# Recognition of a PqqD family protein by a nanobody

The target was a PqqD family protein from Sporolactobacillus.

Target sequence: METYYIRKKDRDTVEVEDEDSLMIIDTDVSTVTRLNGTGSQCWALLKERQSSESLARSLLTEQKQVTGDNELSRLSSDIQIFLDEMVHCGLIENEG

Starting nanobody, numbered sequentially along its chain: QVQLQESGGGSVQAGGSLTLSCAASGYTFSNFNMGWFRQAPGKENEGVAAISASDGSTTYADSVKGRFTISRDNAKDTVYLRMNSLKPEDTAIYYCASERAFEYEDLSLEYWGQGTQVTVSS

Backbone model:
């Protein structure tokens, strides 16, 4: 059973693009979260409920990369760690 | 909620010393590489020192090597920058930053603090 995630709807955040990165500024804190291009693509997709596997598949398809079991598995594993961190820092929530 | 709070900045005469601290909370500090960066007026952001999460290895910009020391205390979720023999060109806003590295290189997550001012008078 996959765990699903979505952006927290009650967060007041401002997004700023800077070259190849995205900065997410929570108006209540002085700390800035910075994501690279892949991280910002995950963030965009998290407007809808997503799993680590659904994100990985979407990213590989959009980047038109060759999809092998090893590439999908490695990206899914890293995305799962990323999602866990984003839950921990309060930007997304589990939707179980 | 992630917070990186720098402290220890201030004004000092050339030749003096300062120690910066950066207290982290809201994430698993020990899994993140830590670094100090600085930005002087009219200049681009410059890496100053970094310390690895994995083995504690350190790197320094050539301009500060031998004068600055980075250290971390995972029990206190804090990173430090000991600055000795300060020069006017060290004047800048100093930022604490965290980086979570991933096995797949195209993914990164960074947290940045608000900065603390260091001013070195001649």

All structures and outcomes here were computed rather than measured, and real binding may differ.

## 1. Y111->H

With Y111->H in CDR3, the nanobody was predicted to grip the target more tightly than the starting design did. Tyrosine had rested against the target's T33 and C89. Histidine kept both contacts and added a hydrogen bond to T33, suggesting that the smaller polar ring better suited this strand threonine. Elsewhere, the binder's E103 gained a salt bridge with the target's R74. This variant became the current lead.

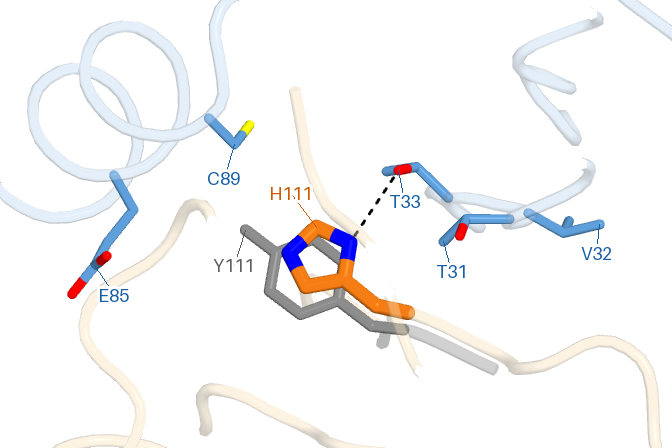
Y111->H near the target's T31, T33 and C89, with the old side chain gray, the new one orange and target residues blue. The close-ups each come from a single predicted structure, whose polar contacts are dashed; only those that persist from model to model count as bonds in the text.

## 2. F32->L/D106->E/E110->D

Once F32->L/D106->E/E110->D was introduced, the nanobody became a far weaker binder in the model. In the current lead, F32 of CDR1 lay against the target's E85. In CDR3, D106 hydrogen-bonded to the target's T38, and E110 paired with its R34 through backbone and salt bridge. The variant could not be placed reliably on the target, so its contacts offered no explanation. Both acidic substitutions preserved charge but altered reach, which may have mattered.

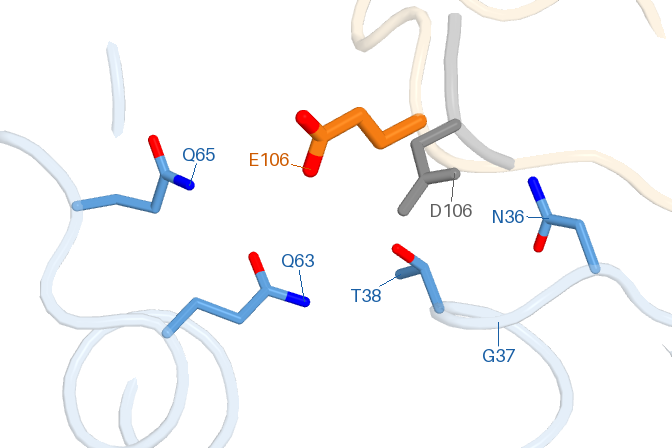
D106->E with the target's N36, G37 and T38.

## 3. E103->Q/E105->V

The predictions for E103->Q/E105->V, both in CDR3, suggested better binding. E103 had formed a salt bridge with the target's R74 but also sat near the like charge of its D78. Glutamine gave up both interactions and retained the backbone hydrogen bond to D78. E105 had made no lasting contact, whereas valine packed against D78 and bonded to it through the backbone. Less negative charge beside this aspartate plausibly helped, though neither substitution was tested alone. Both were carried forward.

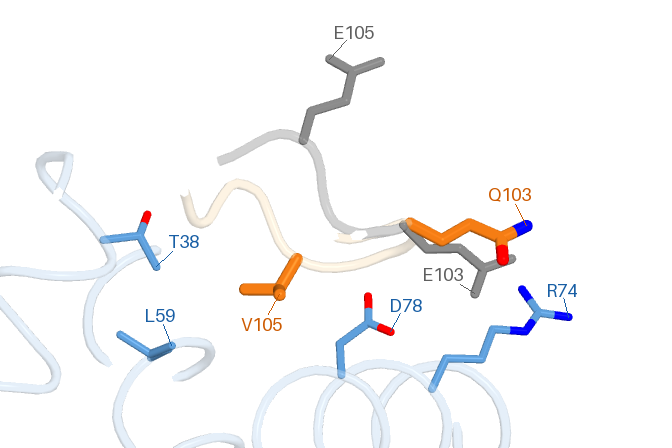
E103->Q/E105->V near the target's T38, L59, R74 and D78.

## 4. A53->S

The A53->S variant was expected to bind about as well as the current lead. Neither alanine nor serine at this CDR2 position made persistent contact with the target, so the added hydroxyl apparently had no partner there. Alanine was retained.

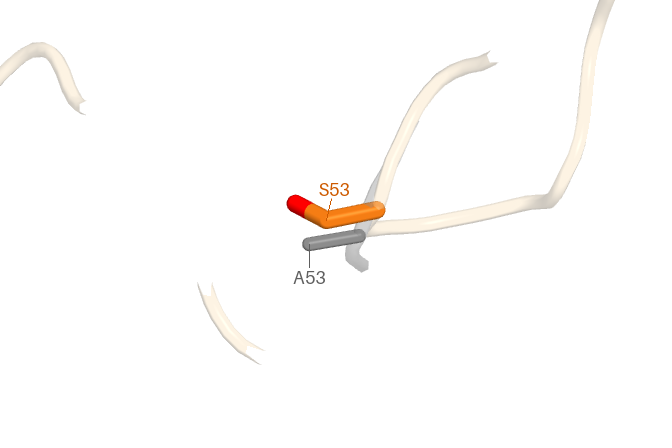
A53->S, with no target residue near enough to be drawn.

## 5. L107->Q/L109->F

On the modelled evidence, L107->Q/L109->F was a large loss for binding. In the current lead's CDR3, L107 nestled against the target's helical T38, G39 and F82, while L109 touched its strand residue L35. No dependable binding arrangement emerged for the variant. A polar amide may have suited the first site poorly, or a phenyl ring may have crowded the second, but the two effects could not be separated.

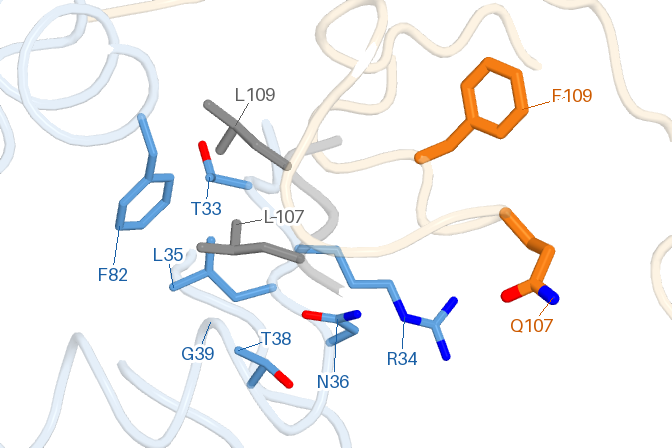
L107->Q/L109->F, superimposed on the earlier design's pose, near the target's L35, T38, G39 and F82.

## 6. V105->A/D106->A/E110->N

With V105->A/D106->A/E110->N, the nanobody was predicted to hold the target more loosely than the current lead did. These CDR3 positions kept their backbone hydrogen bonds: 105 to the target's D78, 106 to N36 and T38, and 110 to R34. A105 still touched D78, but N110 no longer packed against R34. The binder's L107 also lost contact with the target's G39, and L109 with L35. Poorer side-chain packing was a plausible cause, since those backbone bonds survived.

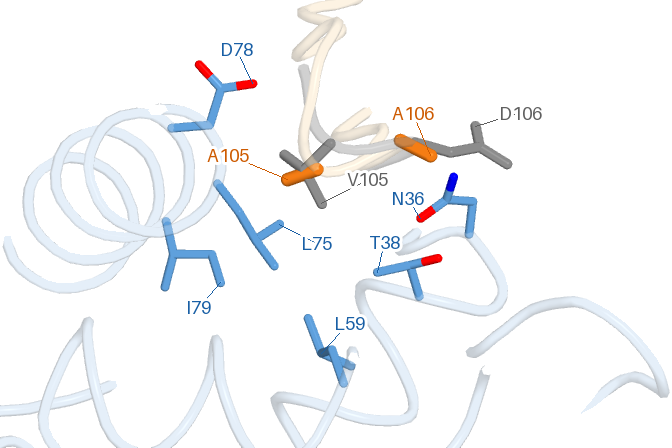
V105->A and D106->A near the target's N36, T38, L75 and D78.

## 7. Q103->E/V105->P/H111->Y

Introducing Q103->E/V105->P/H111->Y into CDR3 produced a much weaker predicted binder. Glutamate again put negative charge beside the target's D78, and tyrosine lost the hydrogen bond to its T33 while packing against T33 and C89. Proline lost both the packing and the backbone bond that valine had made with D78, consistent with its lack of an amide hydrogen. Because the variant also reversed two earlier substitutions, proline's share of the decline was uncertain.

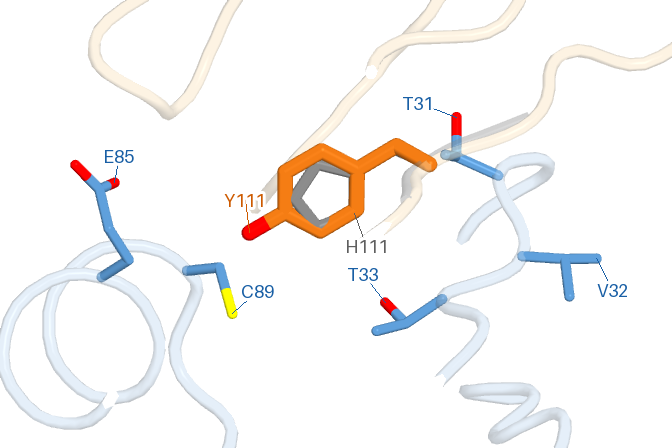
H111->Y beside the target's T31, T33 and C89.

## 8. Y27->S

Modelling Y27->S in CDR1 suggested far poorer binding. Tyrosine had only grazed the target's H88 and C89, and serine still brushed H88, so direct contacts hardly explained the decline. However, the binder's V2 lost its packing and backbone bond with the target's T31, and the binder's T28 lost its hydrogen bond to H88. The aromatic ring may have supported CDR1 and the adjacent N-terminus, positioning other residues for contact.

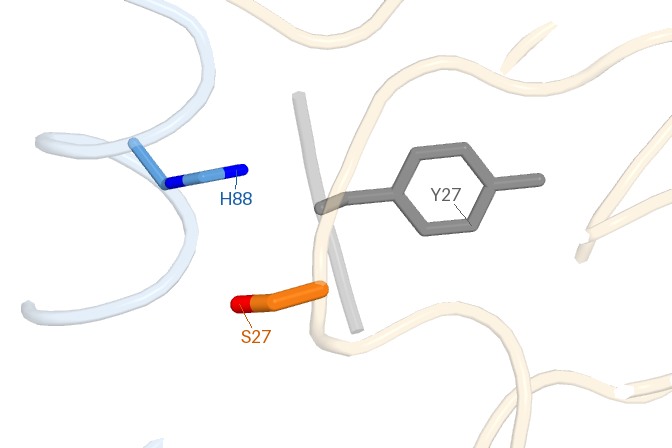
Y27->S near the target's H88, with the old binder superimposed on the new pose.

## 9. N31->G/S108->Y

The N31->G/S108->Y variant was likely, by prediction, to bind far less avidly than the current lead. Glycine removed the faint contact between the binder's N31, in CDR1, and the target's E85. In CDR3, S108 had packed against the target's N36 and bonded to it through the backbone. Tyrosine instead lay against the target's T31, T33 and C89, with the nanobody docked differently. The large ring may not have fitted the original site, although glycine could also have loosened CDR1.

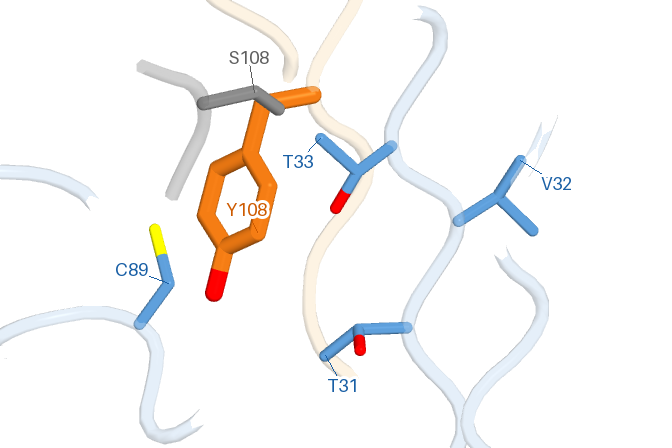
S108->Y near the target's T31, T33 and C89, with the old binder superimposed on the new pose.

## 10. R100->M/L107->K/E110->D

As computed, R100->M/L107->K/E110->D in CDR3 amounted to a severe loss for binding. Methionine exchanged arginine's salt bridge with the target's E85 for packing against I81, F82 and E85. Lysine made a backbone bond to the target's T38 but lost leucine's packing against T38, G39 and F82. D110 kept its contacts with the target's R34 and added a salt bridge. That gain apparently could not offset the losses, which included the binder's N-terminal contacts with the target's V29 and T31.

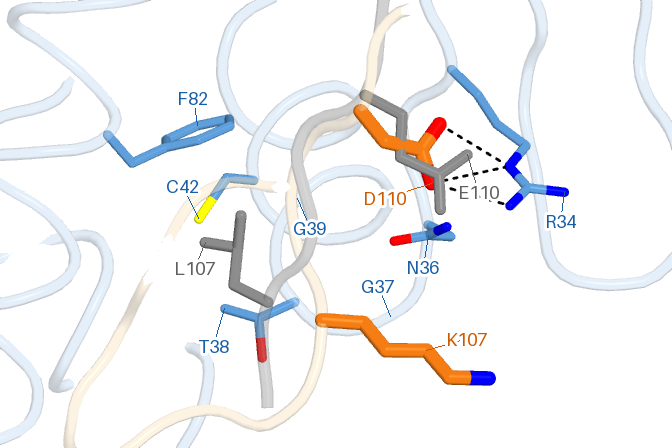
L107->K and E110->D among the target's R34, T38, G39 and F82.

## 11. F32->L/L107->I/S108->E

After F32->L/L107->I/S108->E, the nanobody was expected to grip the target less tightly than the current lead did. Isoleucine preserved leucine's contacts with the target's T38, G39 and F82. E108 kept serine's contacts with the target's N36 and added a salt bridge to R34. In CDR1, however, L32 scarcely reached the target's E85, where phenylalanine had packed, and the binder's T28 lost its hydrogen bonds to E85 and H88. Weaker CDR1 contact may have outweighed the new charge pair.

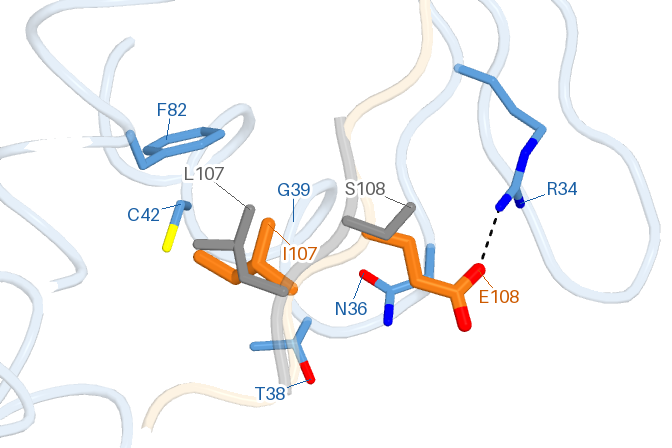
L107->I and S108->E near the target's R34, N36, T38 and F82.

## 12. R100->H/F102->T

With R100->H/F102->T introduced into CDR3, the nanobody became a far weaker binder in the prediction. Histidine, shorter than arginine and usually neutral, touched the target's I81 but made no salt bridge to E85. Phenylalanine had covered the target's D78, I81 and F82, whereas threonine reached only D78. The pair thus removed both a charge interaction and hydrophobic cover from one helix, and either loss could have dominated.

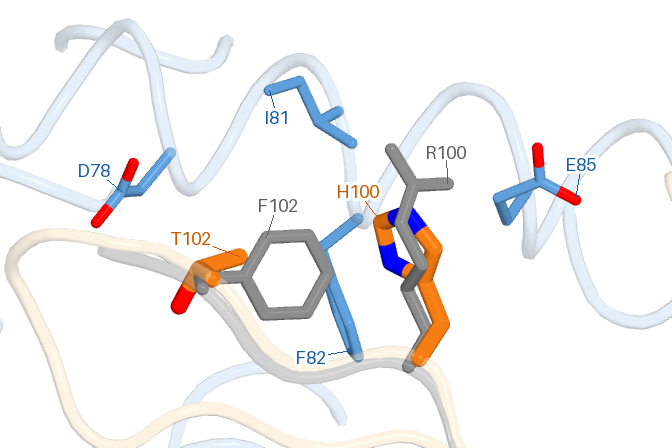
R100->H/F102->T facing the target's D78, I81, F82 and E85.

## 13. T28->V

The calculation for T28->V in CDR1 suggested essentially unchanged binding. Threonine had hydrogen-bonded to the target's E85 and H88. Valine, similar in shape but lacking the hydroxyl, simply packed against H88. Those bonds were apparently dispensable, or the packing compensated for them. The current lead stood.

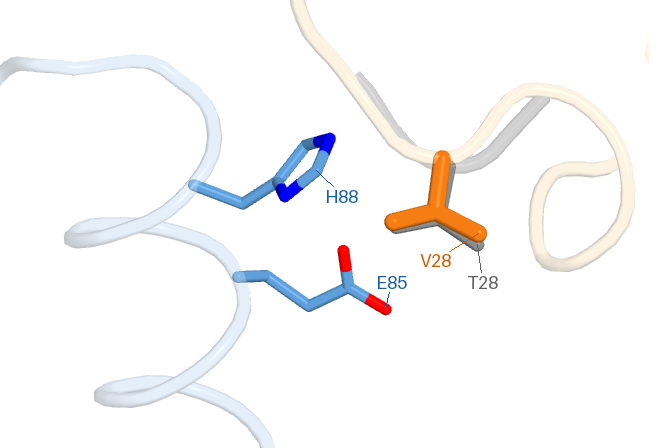
T28->V beside the target's E85 and H88.

## 14. T28->S/Y104->D

The T28->S/Y104->D variant was predicted to bind about as avidly as the current lead. Serine bonded to the target's E85 through side chain and backbone but lost the bond to H88. In CDR3, tyrosine had packed against the target's R74 and D78. Aspartate kept the R74 contact and the backbone bond to D78, and formed a salt bridge with R74, but brought like charge near D78. Attraction and repulsion may have roughly cancelled, and neither substitution was kept.

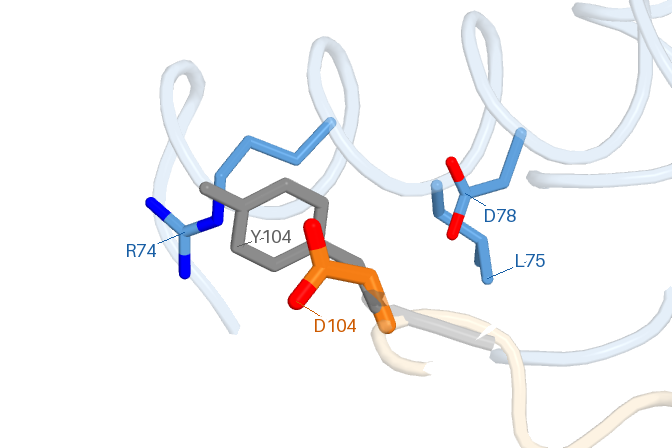
Y104->D near the target's R74, L75 and D78.

## 15. T28->H/A101->N/F102->Y

In the model, T28->H/A101->N/F102->Y was a gain for binding. Histidine gave up threonine's bond to the target's H88, but packed against both E85 and H88 and bonded to E85 through side chain and backbone. In CDR3, position 101 remained without steady contact, and tyrosine covered the target's D78, I81 and F82 as phenylalanine had. The binder's L109 also gained contact with E85. Histidine's combination of packing and hydrogen bonding was a plausible contributor, but was not isolated. All three substitutions entered the current lead.

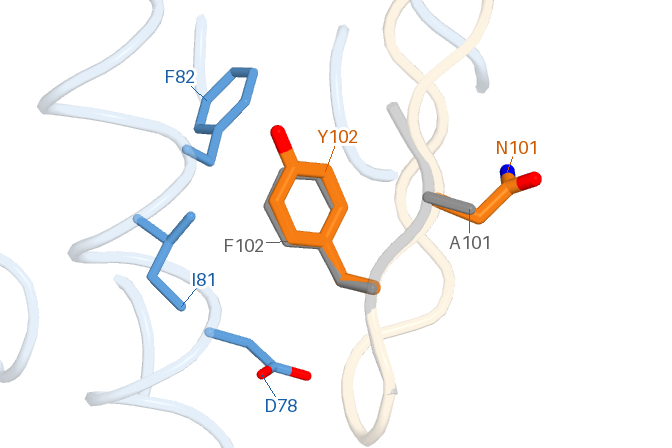
A101->N and F102->Y near the target's D78, I81 and F82.

## 16. H28->D/S108->Q/H111->N

With H28->D/S108->Q/H111->N, the nanobody was predicted to grip far more loosely than the current lead did. Aspartate lost histidine's contacts with the target's E85 and H88, perhaps through repulsion by E85. Q108 preserved serine's interactions with the target's N36. N111 still hydrogen-bonded to the target's T33 but no longer packed against it, and the binder's V2 lost its hold on the target's T31. The losses at 28 and 111 seemed the likelier causes. The current lead was retained.

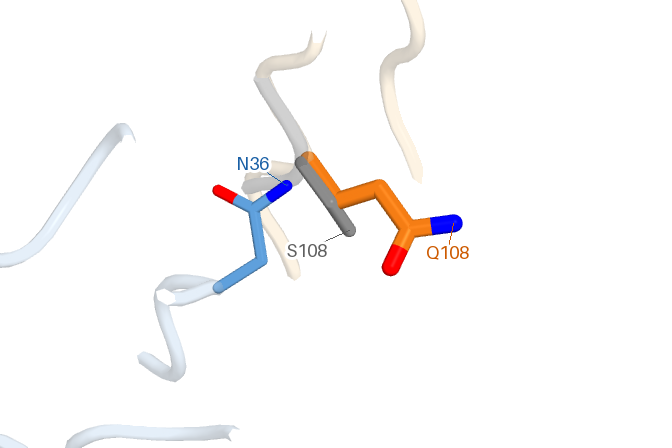
S108->Q beside the target's N36.

## What the predictions favored

The best design was variant 15, which carried T28->H/A101->N/F102->Y/E103->Q/E105->V/Y111->H. Its interface was modelled with confidence, and its predicted binding was far better than the starting design's.

Final sequence: QVQLQESGGGSVQAGGSLTLSCAASGYHFSNFNMGWFRQAPGKENEGVAAISASDGSTTYADSVKGRFTISRDNAKDTVYLRMNSLKPEDTAIYYCASERNYQYVDLSLEHWGQGTQVTVSS

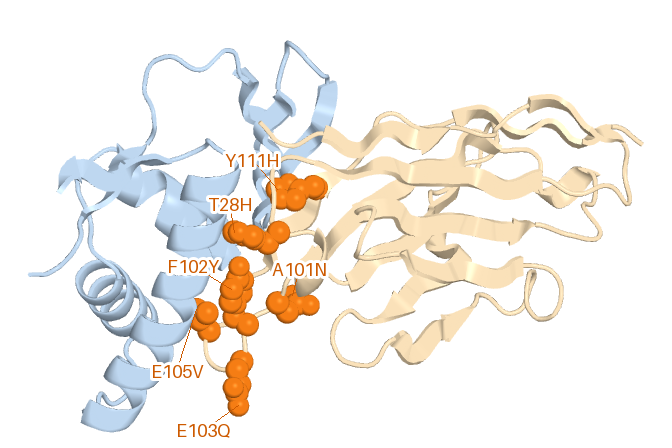
The whole final complex, with the target pale blue, the binder pale orange and side chains differing from the start as orange spheres.

CDR3 carried most of the interface. Backbone hydrogen bonds ran from binder positions 103 to 105 to the target's D78, and from 106, 108, 110 and 112 to its V32, R34, N36 and T38. Along that strand, the predictions favored histidine at 111, for both packing and hydrogen bonding with the target's T33. They were consistent with keeping serine at 108, leucine at 109 and glutamate at 110.

Against the target's helices, the favored binder presented arginine at 100 for E85, an aromatic ring at 102 over I81 and F82, and leucine at 107 against T38, G39 and F82. Uncharged glutamine and valine at 103 and 105 suited the neighborhood of D78. In CDR1, the predictions favored H28 and F32 against the target's E85, with Y27 as a probable structural support.

The clearest substitution to avoid was Y27->S. Evidence from combined substitutions also argued against proline at 105, aspartate at 28, polar or charged residues at 107, tyrosine at 108, and loss of arginine at 100 or the ring at 102. New salt bridges to the target's R34 did not rescue predicted binding when packing was lost elsewhere.